The target is late endosomal/lysosomal adaptor and MAPK and MTOR activator 4, from Rhabditomorpha: MAVDTTFAFLSKIPDQCGYLVISDGAIVKSDGELSNREATMAIVEKILSNTNSGALPSSKFYQITVSYTDHFYTIIESGRYTFVVKRKLHA

The starting binder is a nanobody: QVQLVESGGGLVQAGGSLRLSCAASGSIDNSYAMGWYRQAPGKQREVVATSIAEDIASYADSVKGRFTISRDNDKNTVDLQMNNLKPEDTADYYCRALNFGARPDEGDYWGQGTQVTVSS

Backbone model:
């Protein structure tokens, strides 16, 4: 019930083409090009583990952007949730 | 581009209360995750509380049950109610905003800070 509407704001982000919500190592919500993308979750978790080397383990509120040629990801970790938003870059 | 300004800091006796407010210069909505940090002298900056949309809050273990984050998107404010203050809560307190749709060259946003001193 609460999960069904809790993350609805992610659908309103302009030009997003998919998102993941991760909690406790599992996808708890996904949509668009990132629907159930376990491989993407694994990559994100590896990026976050490299970033978390001692500096932020109890301090979970930060943003990382990861850029590719035609798209980018905005990754926000807050509390027990990790959010991944994919957006296209126009050529 | 969002500018954040904190207010409400000051000197308070242990056991007392303060309410901090963070005013945003632009419209903040649920595409922004909001948070309060603090930094005591000689210490690293640490997260105190975060707000995702209006429904999800998280807190550092050291402040759970004593601090409450709240946001009012109509007023463009994010507040931190601090109760039962202890000397170890003495710090500079900072508001931060993160954008879920941030482009690669967009920075996150920080306020200038407000000083809280808790005397015993």
């Amino acid at each position: 019930m609460a999960v069904d509407t809790t993350f609805a704001f992610l659908s309103k982000i302009p030009d997003q083409c998919g998102y993941l919500v991760i909690s406790d190592g599992a996808i708890v919500k996904s949509d668009g090009e990132l629907s159930n993308r376990e491989a993407t979750m694994a990559i994100v978790e590896k990026i976050l583990s490299n970033t978390n080397s001692g500096a932020l383990p109890s301090s979970k509120f930060y943003q990382i952007t990861v850029s590719y040629t035609d798209h980018f990801y905005t990754i926000i970790e807050s509390g027990r949730y990790t959010f991944v938003v994919k957006r296209k870059l126009h050529a | 581009q969002v500018q954040l300004v904190e207010s409400g800091g000051g000197l308070v006796q242990a056991g007392g209360s303060l309410r901090l407010s963070c005013a945003a210069s632009g419209s903040i909505d649920n595409s922004y995750a909001m948070g309060w940090y603090r930094q005591a002298p000689g210490k690293q900056r640490e997260v105190v509380a975060t707000s995702i949309a209006e429904d999800i809050a998280s807190y550092a273990d050291s402040v759970k049950g004593r601090f409450t984050i709240s946001r009012d998107n109509d007023k463009n404010t994010v507040d931190l109610q601090m109760n039962n203050l202890k000397p170890e809560d003495t710090a500079d307190y900072y508001c931060r905003a993160l954008n879920f749709g941030a482009r690669p060259d967009e920075g996150d946003y920080w306020g200038q800070g407000t000083q809280v001193t808790v005397s015993s």

Residues are numbered sequentially along each chain, not by an antibody scheme. The site is largely hydrophobic, spanning the target's helical Phe9 and Leu10, strand residues Ile76 and Phe83, and a loop carrying Phe61. The nanobody meets it with all three CDR loops and some framework.

Every structure here is a model, and every binding outcome is a prediction drawn from those models. Each mutant is compared with the reference, the best design so far.

## Position 33

Changing Ala33 to Leu in CDR1 makes predicted affinity much lower. The alanine rests against the target's Phe61, while the mutant has no reliable placement. Leucine's shape may suit this arrangement poorly.

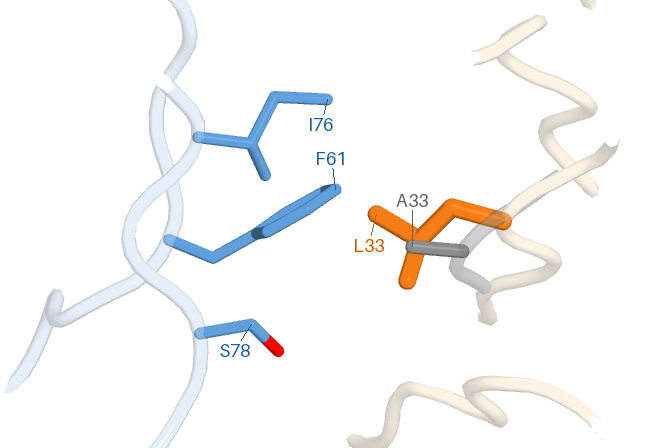
Ala33 to Leu near the target's Phe61, Ile76 and Ser78, with the old side chain gray, the new one orange and target residues blue. These views use one predicted model apiece and draw its polar contacts as dashes; the text follows the consensus of the predictions, so the two can differ.

## Position 98

With Leu98 to Trp in CDR3, the modelled interaction gets much weaker. Leucine nestles among the target's Phe61, Tyr62, Gln63 and Ile76. The mutant's pose is uncertain, perhaps because a rigid double ring cannot fit there.

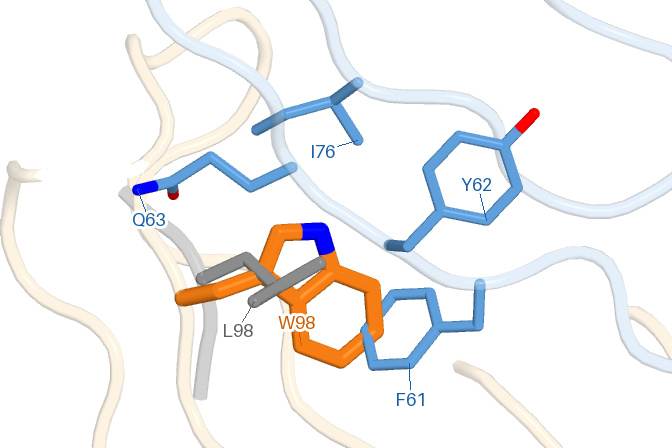
Leu98 to Trp, overlaid on the reference pose, by the target's Phe61, Tyr62, Gln63 and Ile76.

## Positions 100 and 102

A CDR3 mutant combining Phe100 to Leu and Ala102 to Arg is predicted to bind far more weakly. Phe100 normally touches the target's Phe9, Leu10, Ile13, Ile76 and Phe83, and Ala102's backbone hydrogen-bonds to its Thr74. No dependable pose emerges, and either lost packing or added charge could be responsible.

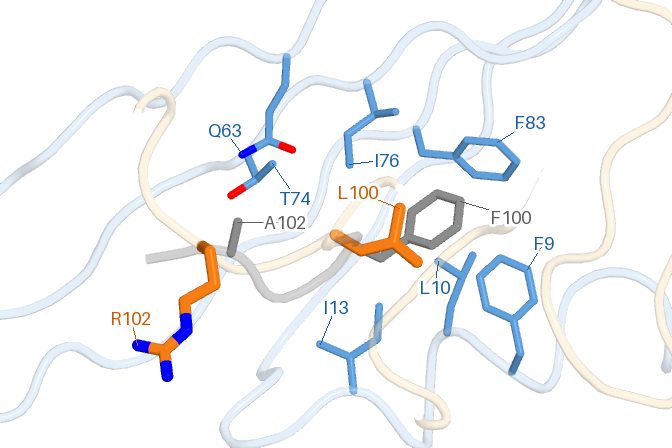
Phe100 to Leu and Ala102 to Arg, with the target's Phe9, Thr74 and Phe83.

## Positions 56 and 58

Ile56 to Pro plus Ser58 to Leu, both in CDR2, sharply lowers predicted affinity. Ile56 lies against the target's Thr6, Phe7 and Tyr81, whereas Ser58 only grazes its Gly79. Proline might distort the loop or leucine crowd it, but the unresolved pose cannot tell us.

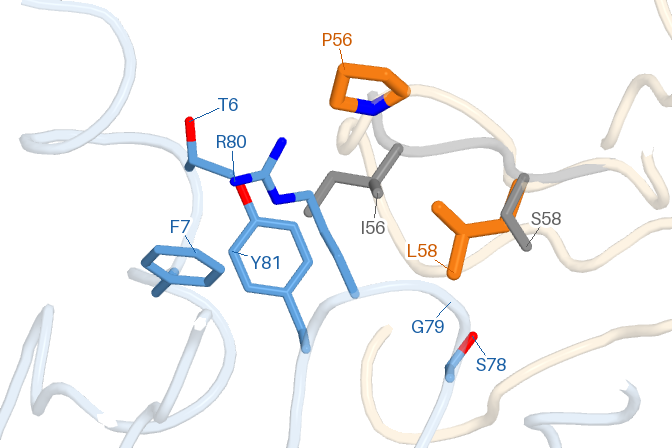
Ile56 to Pro and Ser58 to Leu, overlaid on the reference pose, near the target's Phe7, Gly79 and Tyr81.

## Positions 98 and 102

Pairing Leu98 to Phe with Ala102 to Leu leaves the modelled interaction much weaker. Both add bulk to CDR3, beside the target's Phe61 and Thr74 respectively. The mutant finds no clear placement, and the two effects cannot be separated.

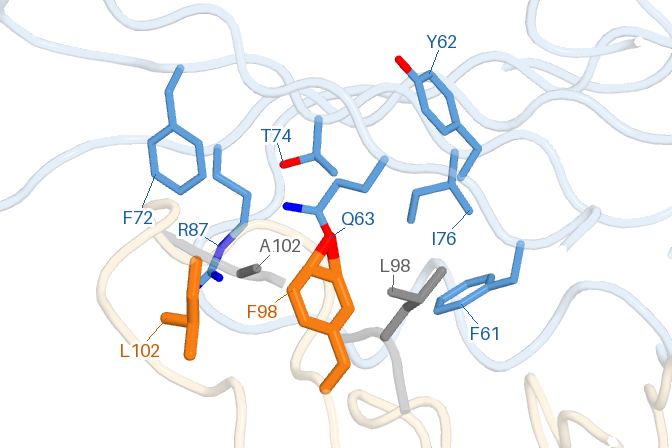
Leu98 to Phe and Ala102 to Leu, with the target's Phe61, Thr74 and Ile76.

## Positions 50 and 52

Thr50 to Lys and Ile52 to Glu in CDR2 give a far lower predicted affinity. Thr50 touches the target's Phe61 and hydrogen-bonds to its Ser78, while Ile52 contacts its Phe9, Ser78 and Phe83. Burying charges among these rings is probably costly, though the new pose is uncertain.

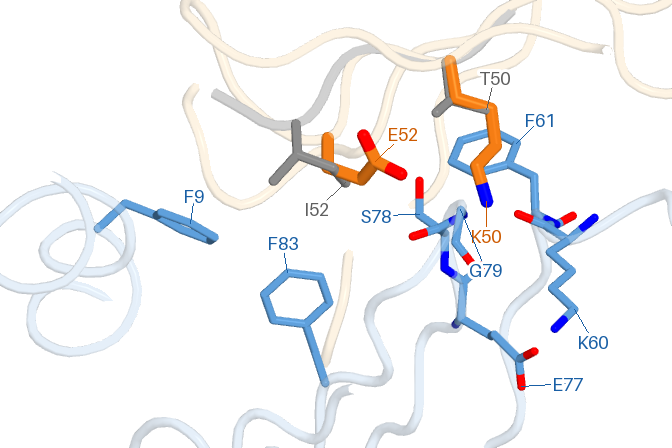
Thr50 to Lys and Ile52 to Glu, overlaid on the reference pose, near the target's Phe9, Phe61 and Ser78.

## Positions 35 and 50

With Gly35 to Trp in CDR1 and Thr50 to His, the nanobody is predicted to bind much more weakly. Both original residues border the target's Phe61, the glycine only just. Larger rings may crowd it out, but there is no trustworthy pose to check.

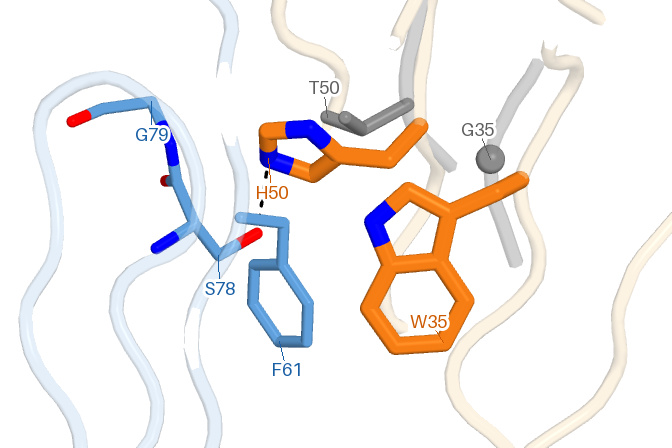
Gly35 to Trp and Thr50 to His beside the target's Phe61 and Ser78.

## Positions 98 and 101

When Leu98 to Phe accompanies Gly101 to Trp, the modelled interaction gets far weaker. Gly101's backbone normally hydrogen-bonds to the target's Arg87, and replacing glycine restricts how a loop can bend. With the pose unsettled, either that or bulk at 98 is plausible.

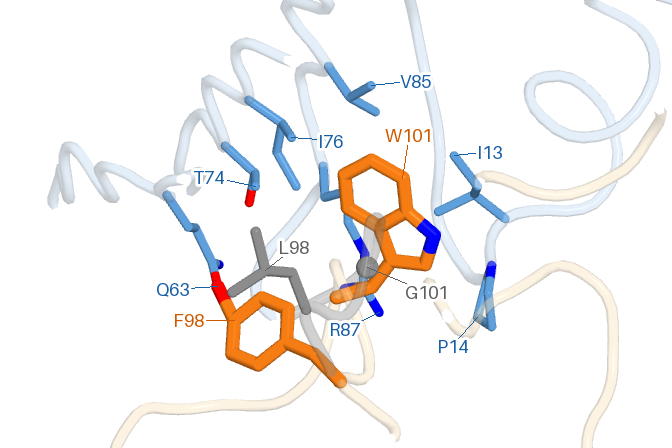
Leu98 to Phe and Gly101 to Trp, with the target's Gln63, Ile76 and Arg87.

## Position 35

Gly35 to Asp alone lowers predicted affinity. The glycine only brushes the target's Phe61, yet the mutant lacks a convincing pose. Its value may lie in leaving room for that ring.

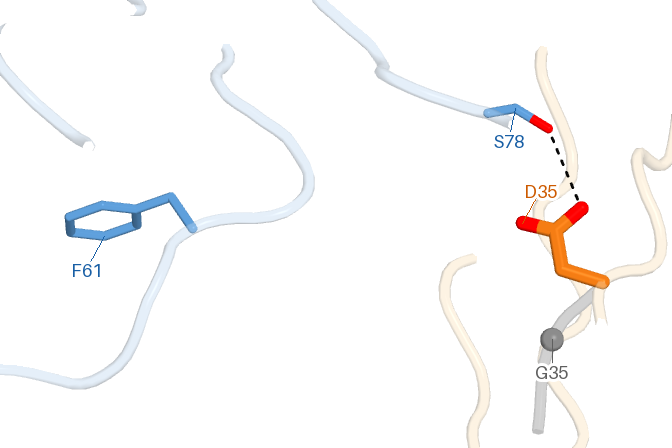
Gly35 to Asp near the target's Phe61 and Ser78.

## Position 98 again

The Leu98 to Tyr mutant is predicted to bind much more weakly. Nothing reliable replaces leucine's contacts around the target's Phe61 and Ile76. Together with tryptophan, this suggests aromatic rings fit badly here.

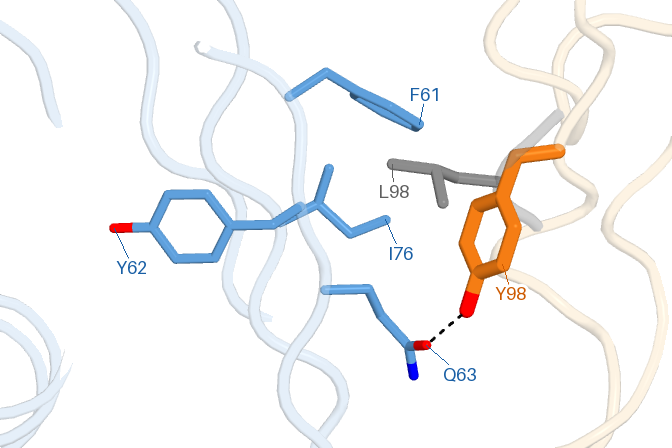
Leu98 to Tyr among the target's Phe61, Tyr62, Gln63 and Ile76.

## Position 103

Arg103 to Tyr in CDR3 leaves predicted affinity about the same. Tyrosine keeps the contact with the target's Phe72, adds its Leu89 and removes a positive charge near its Arg87. The binder's Ala102 also switches its backbone hydrogen bond from the target's Thr74 to Arg87. These changes bring no net gain, so Arg103 stays.

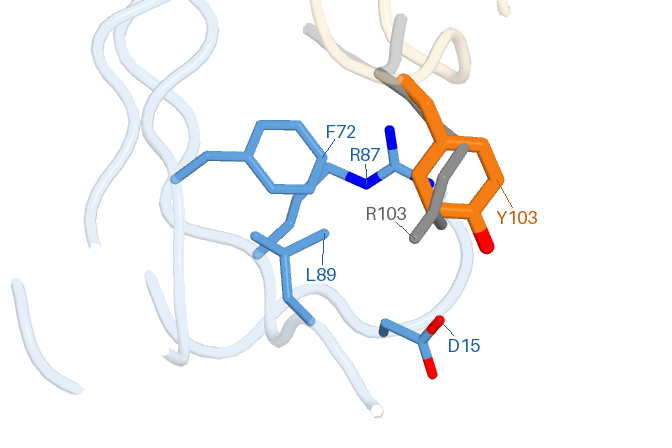
Arg103 to Tyr, with the target's Phe72, Arg87 and Leu89.

## Position 96

After Arg96 to Ile in CDR3, the modelled interaction is much weaker. Arginine both leans on the target's Phe61 and hydrogen-bonds to its backbone. Isoleucine's side chain cannot make that bond, which may explain why no firm pose appears.

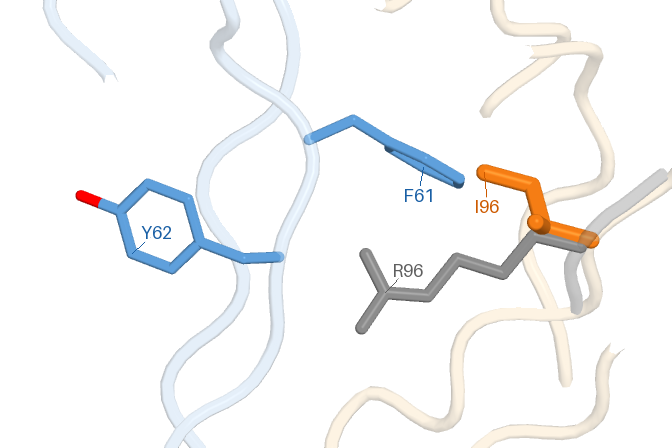
Arg96 to Ile, overlaid on the reference pose, beside the target's Phe61 and Tyr62.

## Positions 96 and 100

Combining Arg96 to Ala with Phe100 to Asn makes predicted affinity far lower. The pair removes the side chain bonded to the target's Phe61 and puts a polar group in the greasy patch around its Phe83. Either could account for the ill-defined pose.

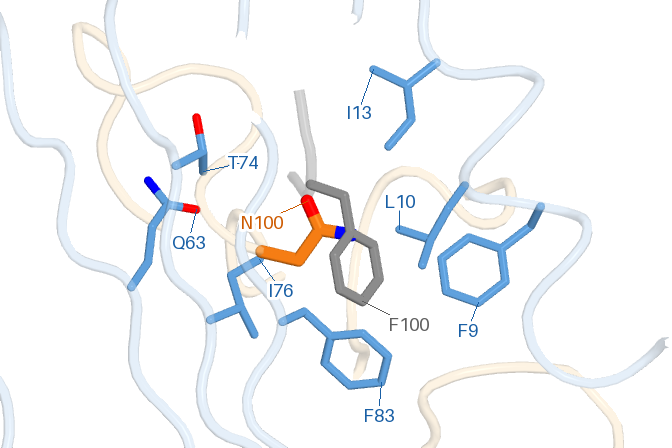
Phe100 to Asn, overlaid on the reference pose, near the target's Phe9, Ile76 and Phe83.

## Position 52

The Ile52 to Thr mutant is predicted to bind more tightly. Threonine gives up the target's Phe9 but still touches its Ser78 and Phe83, now hydrogen-bonding to the serine. A small, neutral side chain with both a methyl and a hydroxyl seems to suit this mixed surface. This becomes the reference.

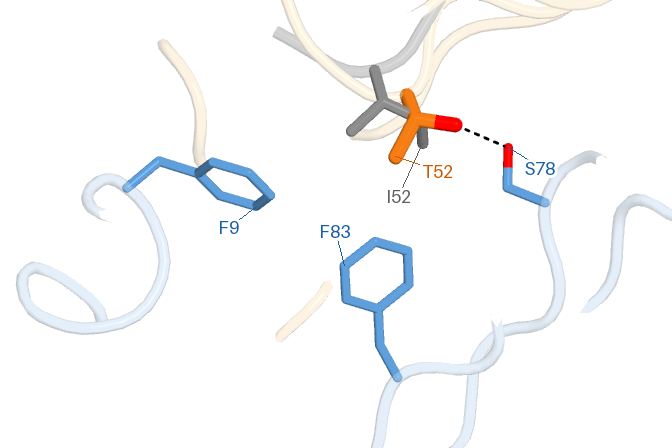
Ile52 to Thr, with the target's Phe9, Ser78 and Phe83.

## Positions 58 and 99

With Ser58 to Asp and, in CDR3, Asn99 to Leu, the modelled interaction gets stronger. Where serine made only glancing contact, aspartate forms a salt bridge with the target's Arg80 and hydrogen-bonds to its backbone. The binder's Ala57 gains a backbone bond to Arg80 too.

Leu99 loses asparagine's backbone bond to the target's Gln63 and makes little contact. Asp58 looks the likelier contributor, but neither is tested alone. Both carry forward.

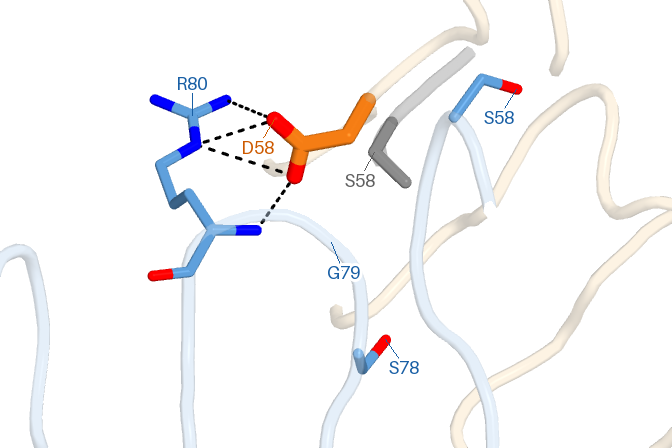
Ser58 to Asp beside the target's Ser78, Gly79 and Arg80.

## Positions 30 and 57

Asn30 to Asp in CDR1 with Ala57 to Thr in CDR2 leaves the modelled interaction essentially unchanged. Residue 30 still touches the target's Phe9, with no charged partner, and residue 57 keeps its backbone bond to the target's Arg80. Neither mutation is kept.

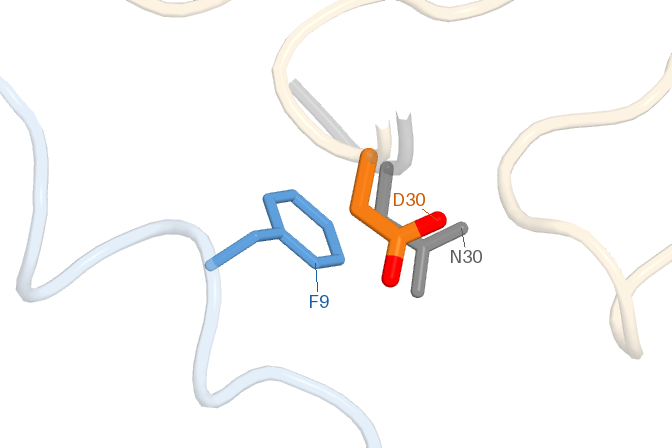
Asn30 to Asp next to the target's Phe9.

## Positions 30 and 33

Predicted affinity is higher when Asn30 to Asp comes with Ala33 to Ile. The nanobody shifts, and Asp30 forms a salt bridge with the target's Lys12 while the binder's Ser31 reaches Lys12 and Ile13. The binder's Thr52 regains the target's Phe9. In exchange, its Tyr37 lets go of the target's Phe61, and Ile33 has no lasting target contact.

Asp30 made no such bridge in the previous mutant, so Ile33 may help indirectly by favoring the shift. The earlier leucine result therefore cannot mean that 33 must always be small. This pair joins the reference.

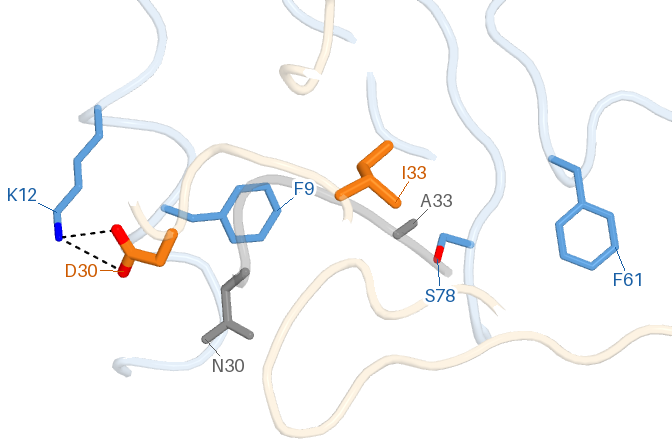
Asn30 to Asp and Ala33 to Ile, with the target's Phe9, Lys12 and Phe61.

## Position 100

Phe100 to Leu on its own is predicted to bind far more weakly. Phenylalanine spans the target's Phe9, Leu10, Ile13, Ile76, Phe83 and Val85, but leucine reaches only Leu10 and Phe83. The pose moves, breaking the salt bridge from the binder's Asp30 to the target's Lys12. The full ring appears necessary to fill this patch, and Phe100 stays.

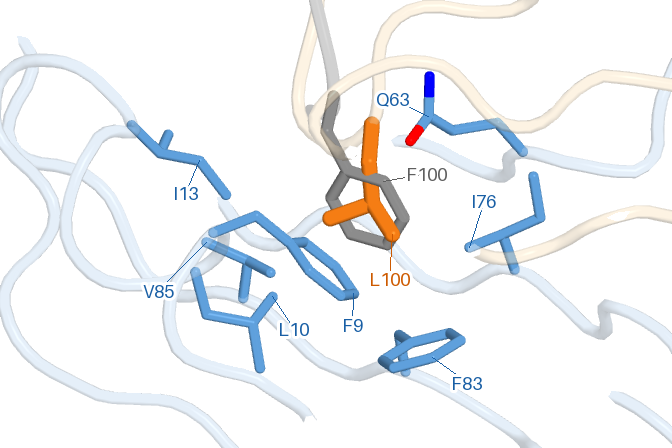
Phe100 to Leu amid the target's Phe9, Leu10, Ile13, Ile76, Phe83 and Val85.

## What the target wants

The best design carries Asn30 to Asp, Ala33 to Ile, Ile52 to Thr, Ser58 to Asp and Asn99 to Leu. Its modelled interface is confident, and its predicted affinity is far higher than at the start.

Final sequence: QVQLVESGGGLVQAGGSLRLSCAASGSIDDSYIMGWYRQAPGKQREVVATSTAEDIADYADSVKGRFTISRDNDKNTVDLQMNNLKPEDTADYYCRALLFGARPDEGDYWGQGTQVTVSS

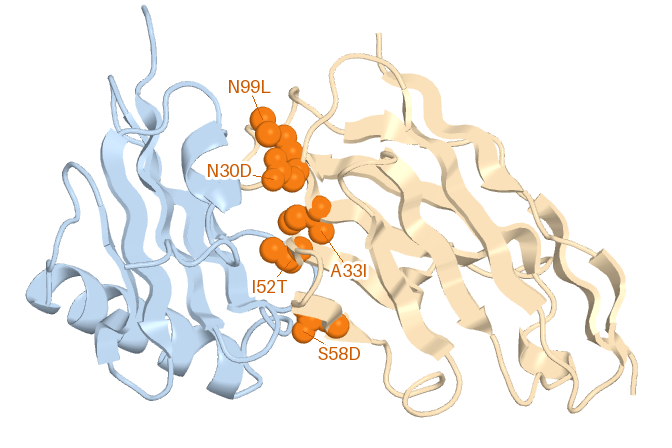
The final complex, with the target pale blue, the binder pale orange and side chains that differ from the start as orange spheres.

The predictions favor an aromatic anchor at binder position 100, filling the patch around the target's Phe9, Ile76 and Phe83. Nearby, a small hydrogen-bonding residue at 52 suits the target's Ser78. The binder's Ile56 covers the target's Thr6 and Tyr81, while its Val47 and Thr50 hold the target's Phe61.

Around that core, the models favor acids facing basic residues. The binder's Asp30 pairs with the target's Lys12, Glu106 with Arg87, and Asp58 with Lys60, which replaces Arg80 as its partner in the final pose. The backbone of the binder's Gly101 and Ala102 adds hydrogen bonds to the target's Gln63.

The predictions argue against shrinking Phe100, putting rings at 98, replacing Gly35 or Arg96, and charging 50 and 52 together. The cautions at 35, 96 and 98 come from the starting pose, and those residues make no notable target contact in the final one, so they are worth retesting whenever the binder shifts.